The surface we are looking at belongs to a PadR family transcriptional regulator from Klebsiella pneumoniae. It spans parts of two helices and a neighbouring strand and loop, offering tyrosine rings, a proline, glycine backbone and a few charges to a 73-residue minibinder.

Here is the target: WLALRLIILDILSRSASHGYELIKEIETLTQGNYSPSPGVIYPTLDLLQDQGLISVEDDNGRKKILISEEGKQLHAENQEHLAHIQERLQARM

And here is the starting binder: MSDAEADRAIEQIHREVLAEQRARPDLRRNPDAVRRRFLSLLRRMLGDMSGDPELVERIAERGWRTRRRELLR

This is the structural model for those sequences.
């Protein structure tokens, strides 16, 4: 699921976040056109962590999600693809 | 984590598991799997909102108690 993975990395490239906040941030970024369910977002986060693209730190018992160096590289390498994804989702029809 | 935020999370997971049951008849036929799925997702979401594991567990069990009849229908 490349599109969702790139969107998550894009958000995390700007600031660390928590999983619940990511759902809201994706919804905002896509102007309500895409709102991943908890059952989609959490396995996707687990996959990104397993692939070494994000890391998780403890934030007073809450899990804080940060982009890794490998994640930053993948994000940087896919900027044109990400721009096309965002254009399609924001224009949504 | 406020009561409103907790209730919102419970409603969101409730709707998610109802939708998954429609897509997965094997899940719908297995009450223990439905409970495990509901609690797994809800605990994950509540943990994003609170660093208090006892509070998370208390709210998660309340969520199951209030929603289980519809989820197991």

Every structure and every effect on binding comes from computational prediction, with nothing measured. We compare each mutant with the reference, the best design so far, and all changes are in the binder.

We begin with E20P + L41Y + S50N, and computed binding goes down sharply. All three original residues only graze the target, and the mutant has no reliable pose. Proline may disrupt the binder's first helix, while tyrosine may be too large beside target Pro38 and Gly39.

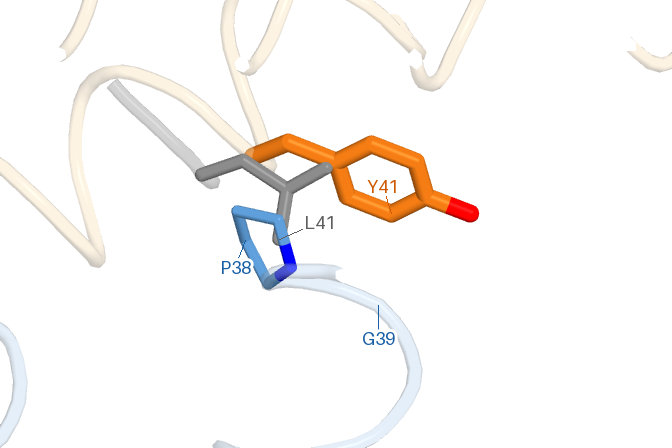
L41Y near target Pro38 and Gly39, with the old side chain gray, the new one orange and target residues blue. Dashes in these pictures mark polar contacts in a single prediction; only those that persist from model to model count as bonds in the text.

I13M + E16L + D48R + S50G is predicted to destabilize the complex greatly, leaving its arrangement uncertain. In the reference, binder Asp48 hydrogen-bonds to the backbone of target Gly19 and Tyr20 and to Tyr42, and binder Glu16 bonds to target Ser37. Neither arginine nor leucine can stand in for a carboxylate accepting hydrogen bonds.

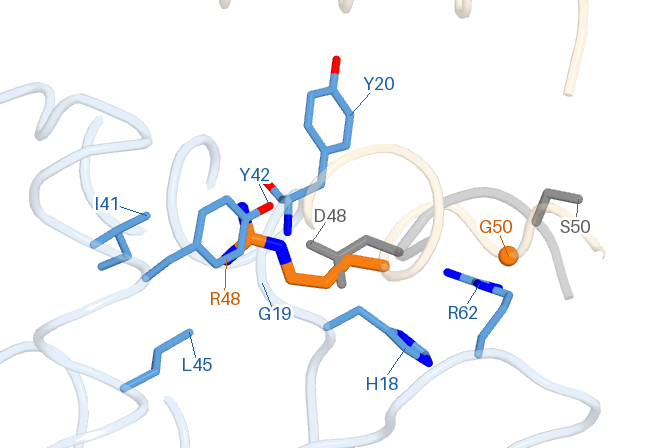
D48R and S50G overlaid on the reference pose, near target Gly19, Tyr20, Tyr42 and Arg62.

With Q12A + L41M + D48N, computed binding again goes far down, and no convincing complex forms. Alanine trims the binder side chain resting on target Pro38. Asparagine keeps the shape of binder Asp48 without its charge, hinting that the charge matters, though the accompanying changes prevent a firm conclusion.

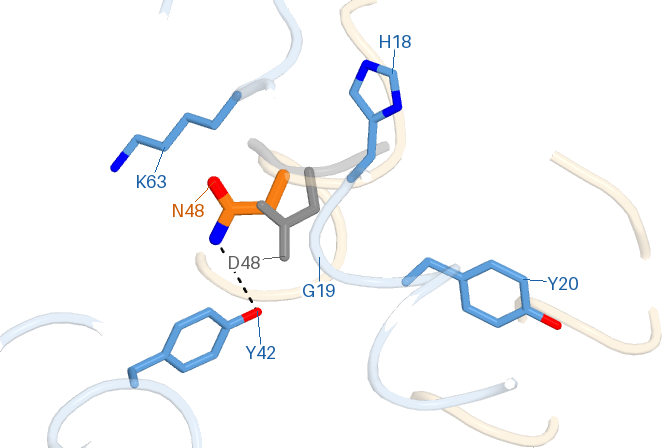
D48N beside target Gly19, Tyr20 and Tyr42.

R37M + L41M + R44F brings a large predicted destabilization and no dependable pose. Binder Arg37 and Leu41 have only glancing contacts, but Arg44 lies against target Tyr42 and forms a salt bridge with Asp46. Phenylalanine cannot supply that charge, which may explain the loss.

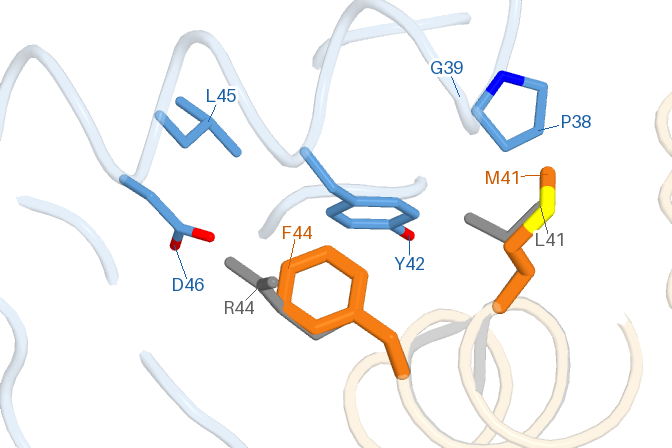
R44F and L41M overlaid on the reference pose, near target Pro38, Tyr42 and Asp46.

For H14F + Q21A + R44G, computed binding goes down steeply, with the binder's placement unresolved. Of these binder residues, only Arg44 has lasting target contacts. Glycine removes both its packing and its salt bridge, and tends to loosen a helix too.

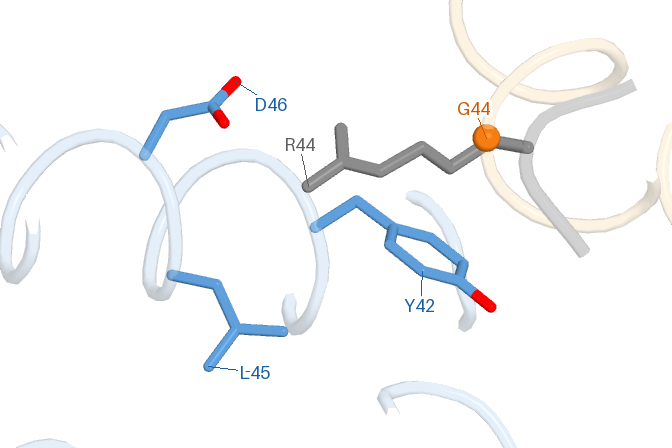
R44G next to target Tyr42 and Asp46.

Q12H + V34I + T66S is predicted to stabilize the complex, and it becomes the reference. Binder His12 keeps the glutamine's contact with target Pro38 and adds a hydrogen bond to Glu27. The other changes lie off the interface, so histidine is the likeliest contributor. Meanwhile, binder Asp48 trades contacts with target Tyr20 and Arg62 for a backbone bond to Lys63, and binder Gly51 gains one to target Gly61.

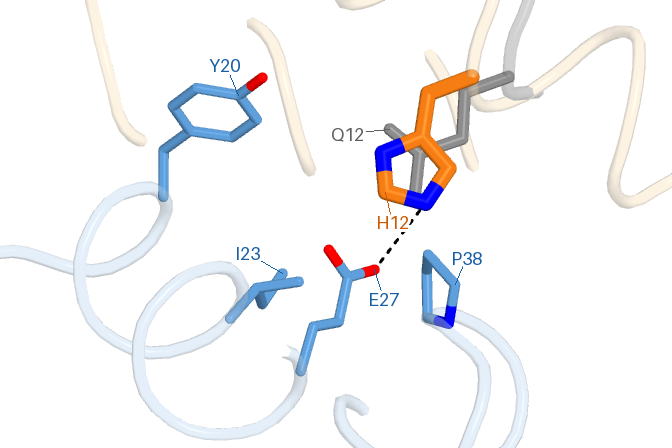
Q12H among target Tyr20, Ile23, Glu27 and Pro38.

S2T + E16D + M49L leaves computed binding essentially unchanged, so the reference stays. The shorter binder Asp16 keeps the bond to target Ser37 and adds one to the Gly39 backbone, while binder Leu49 covers target Tyr20 as methionine does. But binder Asp48 loses its packing on target Tyr42 and its bond to Lys63, perhaps cancelling the gain.

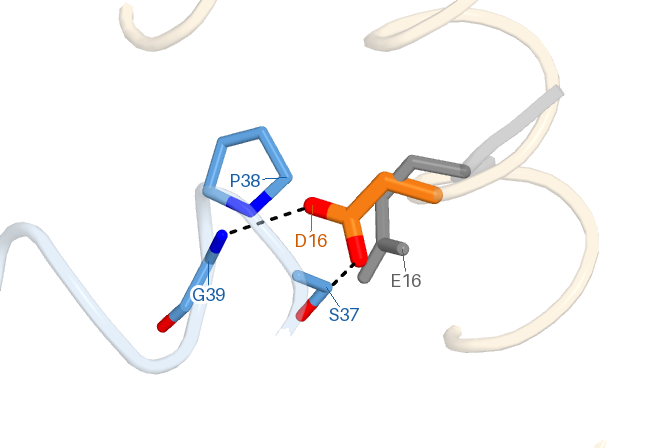
E16D beside target Ser37, Pro38 and Gly39.

With I13S + R37Y + M49L, computed binding goes up substantially, and all three changes carry forward. Binder Ser13 gives up isoleucine's contact with target Pro38, Tyr37 makes no lasting contact, and Leu49 stays on target Tyr20. The gains are elsewhere: binder Ala9 and His12 now pack on that same tyrosine, and His12 hydrogen-bonds to it, although Asp48 loses some contacts. Perhaps the smaller serine lets the first helix settle differently, but no change is tested alone.

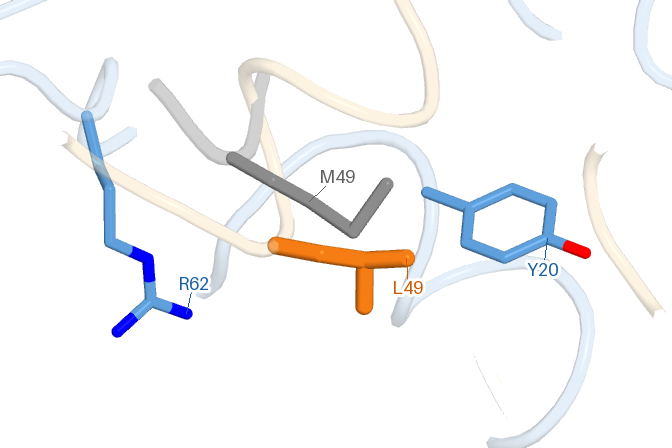
M49L near target Tyr20 and Arg62.

S2T + E16D + L27F + S40T is predicted to stabilize the complex, and it takes over as the reference. Binder Asp16 keeps the bond to target Ser37 and turns glutamate's simple contact with Gly39 into a backbone hydrogen bond. A short carboxylate seems to suit the start of this target helix. Still, E16D was part of a neutral mutant earlier, so the new background or the off-interface changes may matter.

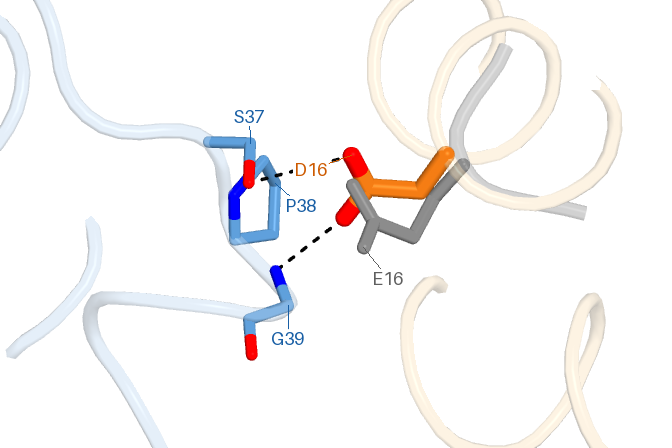
E16D with target Ser37, Pro38 and Gly39.

A9I + L41I + M45D sends computed binding far down, with no trustworthy pose. Binder Met45 sits among target Tyr20, Pro38 and Tyr42, where burying a charge would probably be costly. Branched isoleucines may also fit poorly where binder Ala9 meets target Tyr20 and binder Leu41 now packs against target Pro38 and Gly39.

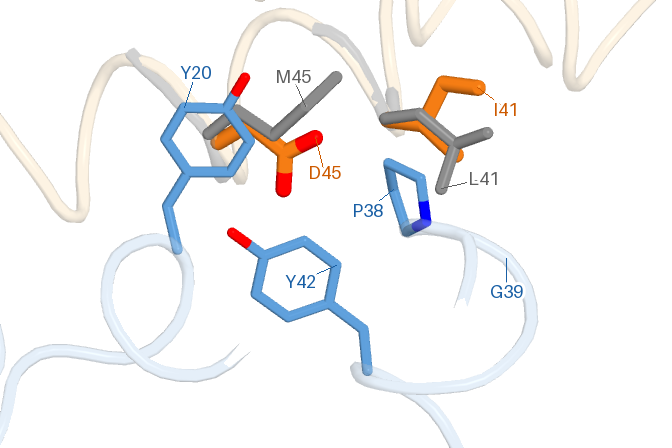
M45D and L41I overlaid on the reference pose, near target Tyr20, Pro38, Gly39 and Tyr42.

D16E + R44K + D48A + L49A is predicted to destabilize the complex severely, and no clear binding mode emerges. Glutamate at binder position 16 has served before, so suspicion falls mainly on the alanines. They remove the side-chain hydrogen bonds of binder Asp48, which again engages target Tyr20 in this reference, and the cover Leu49 gives that ring.

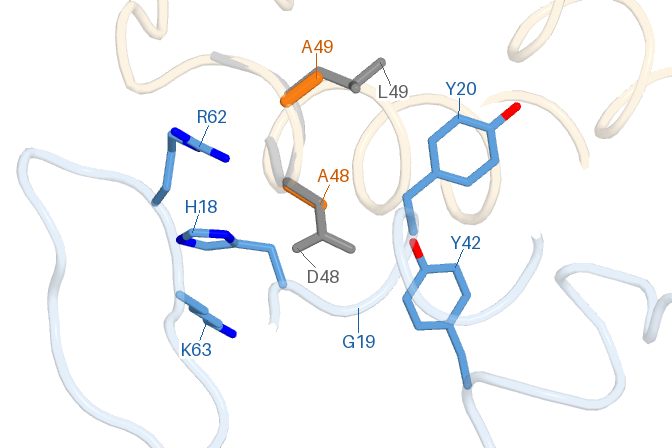
D48A and L49A overlaid on the reference pose, near target Gly19, Tyr20 and Tyr42.

Under A9L + D16N + L41Q + L49E, computed binding goes down heavily and the pose becomes uncertain. The binder leucines against target Pro38 and Tyr20 turn polar, the acid bonded to target Ser37 loses its charge, and binder position 9 grows. Any of these could contribute.

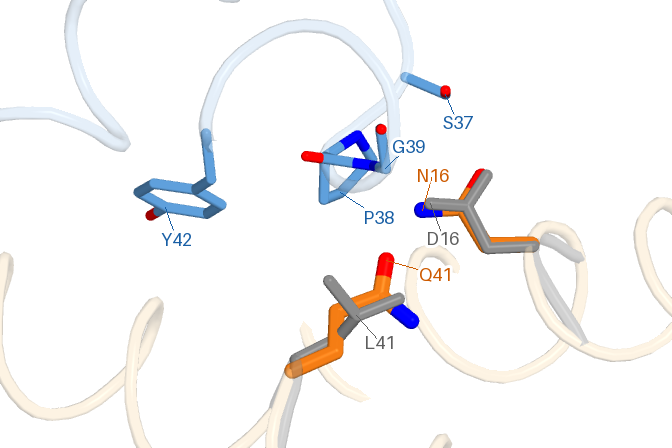
D16N and L41Q overlaid on the reference pose, near target Ser37, Pro38 and Gly39.

The prediction for R44Q + M45F + D48H is strong destabilization, without a settled complex. Glutamine forfeits the salt bridge to target Asp46. Rigid rings replace the binder's flexible Met45 and compact Asp48, and may not fit around target Tyr20 and Tyr42.

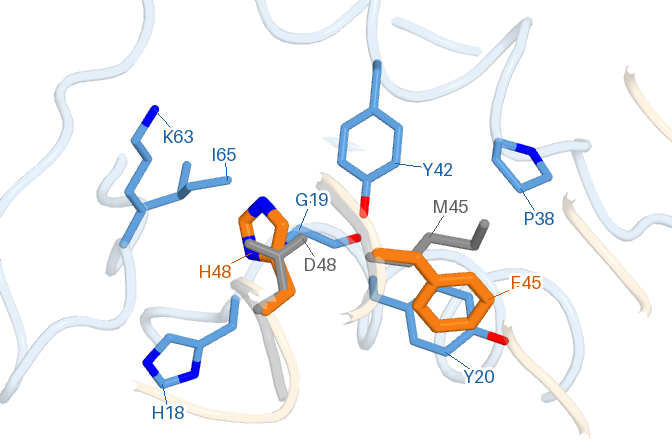
D48H and M45F overlaid on the reference pose, near target Gly19, Tyr20, Pro38 and Tyr42.

A9G + G47A + L49K takes computed binding a long way down, though here we have a pose to inspect. Binder Gly9 now only brushes target Tyr20, losing alanine's packing and backbone hydrogen bond, while binder Ala47 stays peripheral. Binder Lys49 still lies on the tyrosine, but brings a charge where leucine and methionine are nonpolar. Poorer enclosure of that ring is a plausible cause.

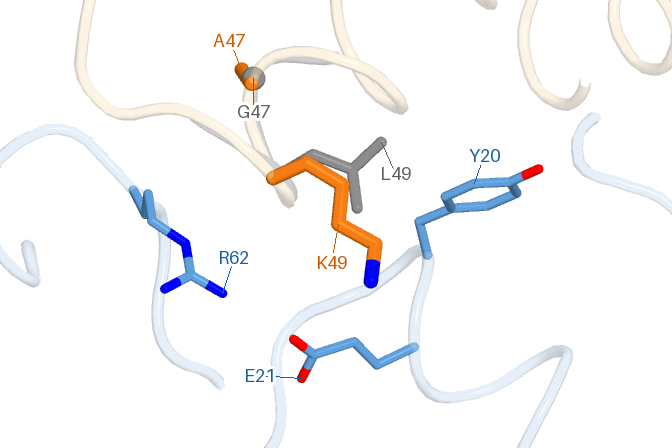
L49K and G47A near target Tyr20, Glu21 and Arg62.

A9W + L41Q + D48L is predicted to destabilize the complex markedly, and the binder cannot be placed reliably. Leucine offers no side-chain hydrogen bonds to the target backbone that binder Asp48 engages. Tryptophan may crowd target Tyr20, and glutamine puts a polar group against Pro38.

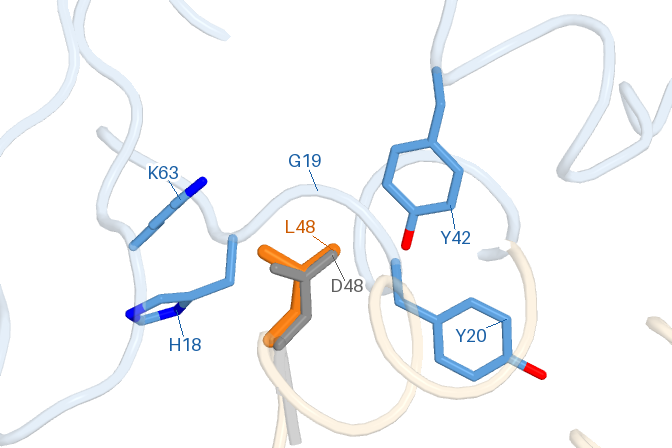
D48L overlaid on the reference pose, near target Gly19, Tyr20 and Tyr42.

With L41F + R44K + L49M, computed binding goes down sharply. Binder Phe41 actually touches more than leucine does, reaching target Tyr42 and Pro43, and binder Met49 still covers target Tyr20. However, binder Lys44 loses the salt bridge to target Asp46 and sits near the like-charged Lys63. Binder Ala9 and His12 also lose their packing on target Tyr20 and Pro38, respectively. The larger ring evidently does not compensate.

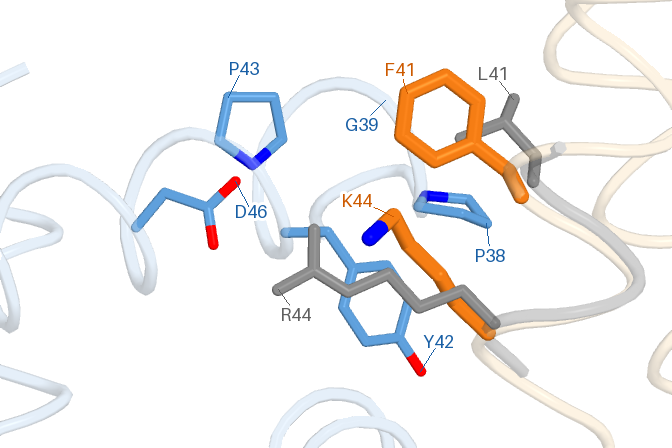
L41F and R44K beside target Pro38, Tyr42, Pro43 and Asp46.

H12R + M45H + R67L gives a large drop in computed binding and no credible pose. Binder His12 and Met45 both touch target Tyr20 and Pro38, so a long cation and a polar ring may disturb the same patch. Binder Arg67 has no lasting target contact.

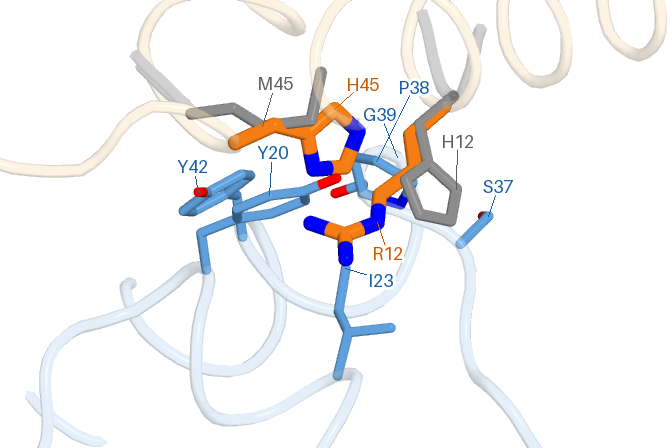
H12R and M45H overlaid on the reference pose, near target Tyr20, Pro38 and Tyr42.

A9P + Y37L + G51A is predicted to destabilize the complex greatly, leaving the pose in doubt. Binder Tyr37 and Gly51 only skim the target. Proline lacks a backbone NH and could distort the helix just where binder Ala9 meets target Tyr20.

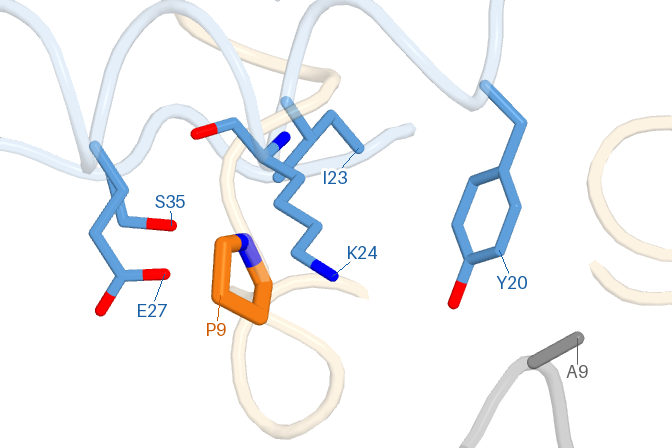
A9P overlaid on the reference pose, near target Tyr20, Ile23 and Glu27.

For A9Y + R44Y + M45Y, computed binding goes far down, with no well-defined complex. The new rings probably crowd the target's own Tyr20 and Tyr42, and the binder loses the charge that pairs with target Asp46.

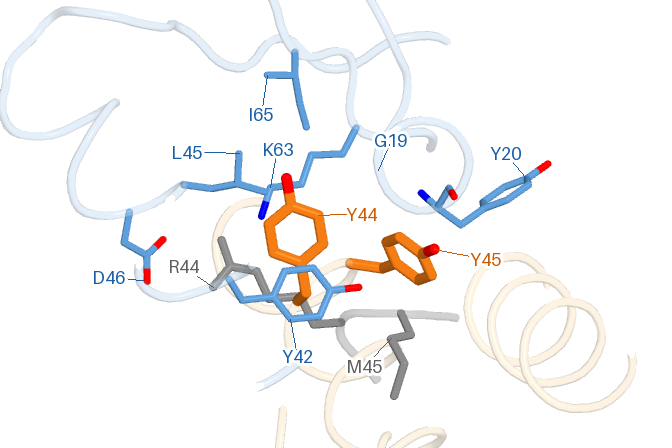
R44Y and M45Y near target Tyr20, Tyr42 and Asp46.

Our best design therefore combines S2T + Q12H + I13S + E16D + L27F + V34I + R37Y + S40T + M49L + T66S. Its interface is confidently modelled, and its computed binding is far above that of the start.

Its sequence is: MTDAEADRAIEHSHRDVLAEQRARPDFRRNPDAIRRYFLTLLRRMLGDLSGDPELVERIAERGWRSRRRELLR

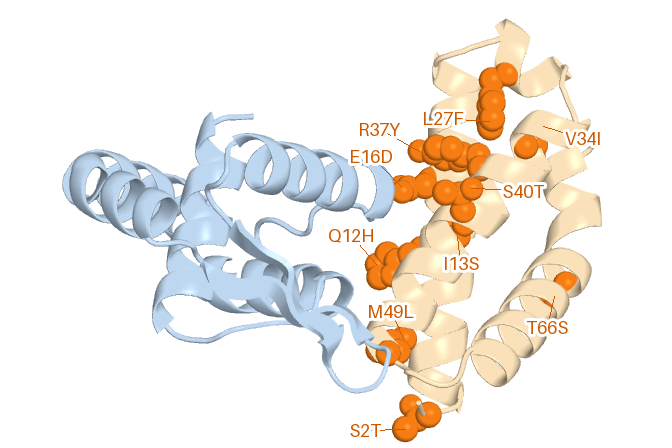
The final complex, with the target pale blue, the binder pale orange and side chains that differ from the start as orange spheres.

So what does this target want? The predictions favor enclosing its Tyr20 with a small alanine at binder position 9, a hydrogen-bonding histidine at 12, and nonpolar side chains at 45 and 49. Methionine at 45 also reaches target Pro38 and Tyr42, while leucine at 41 covers target Pro38 and Gly39.

Around that packing, they favor aspartate at binder position 48 for the backbone of target Gly19 and Tyr20 and for Tyr42, arginine at 44 for target Asp46, and an acid at 16, perhaps best aspartate, for target Ser37 and Gly39.

They disfavor replacing binder Asp48 or Arg44, even with close relatives, along with helix-breaking residues, charges at 45 or 49, and bulky rings at 9, 41 or 45. Because the changes always come in groups, each of these preferences remains an inference.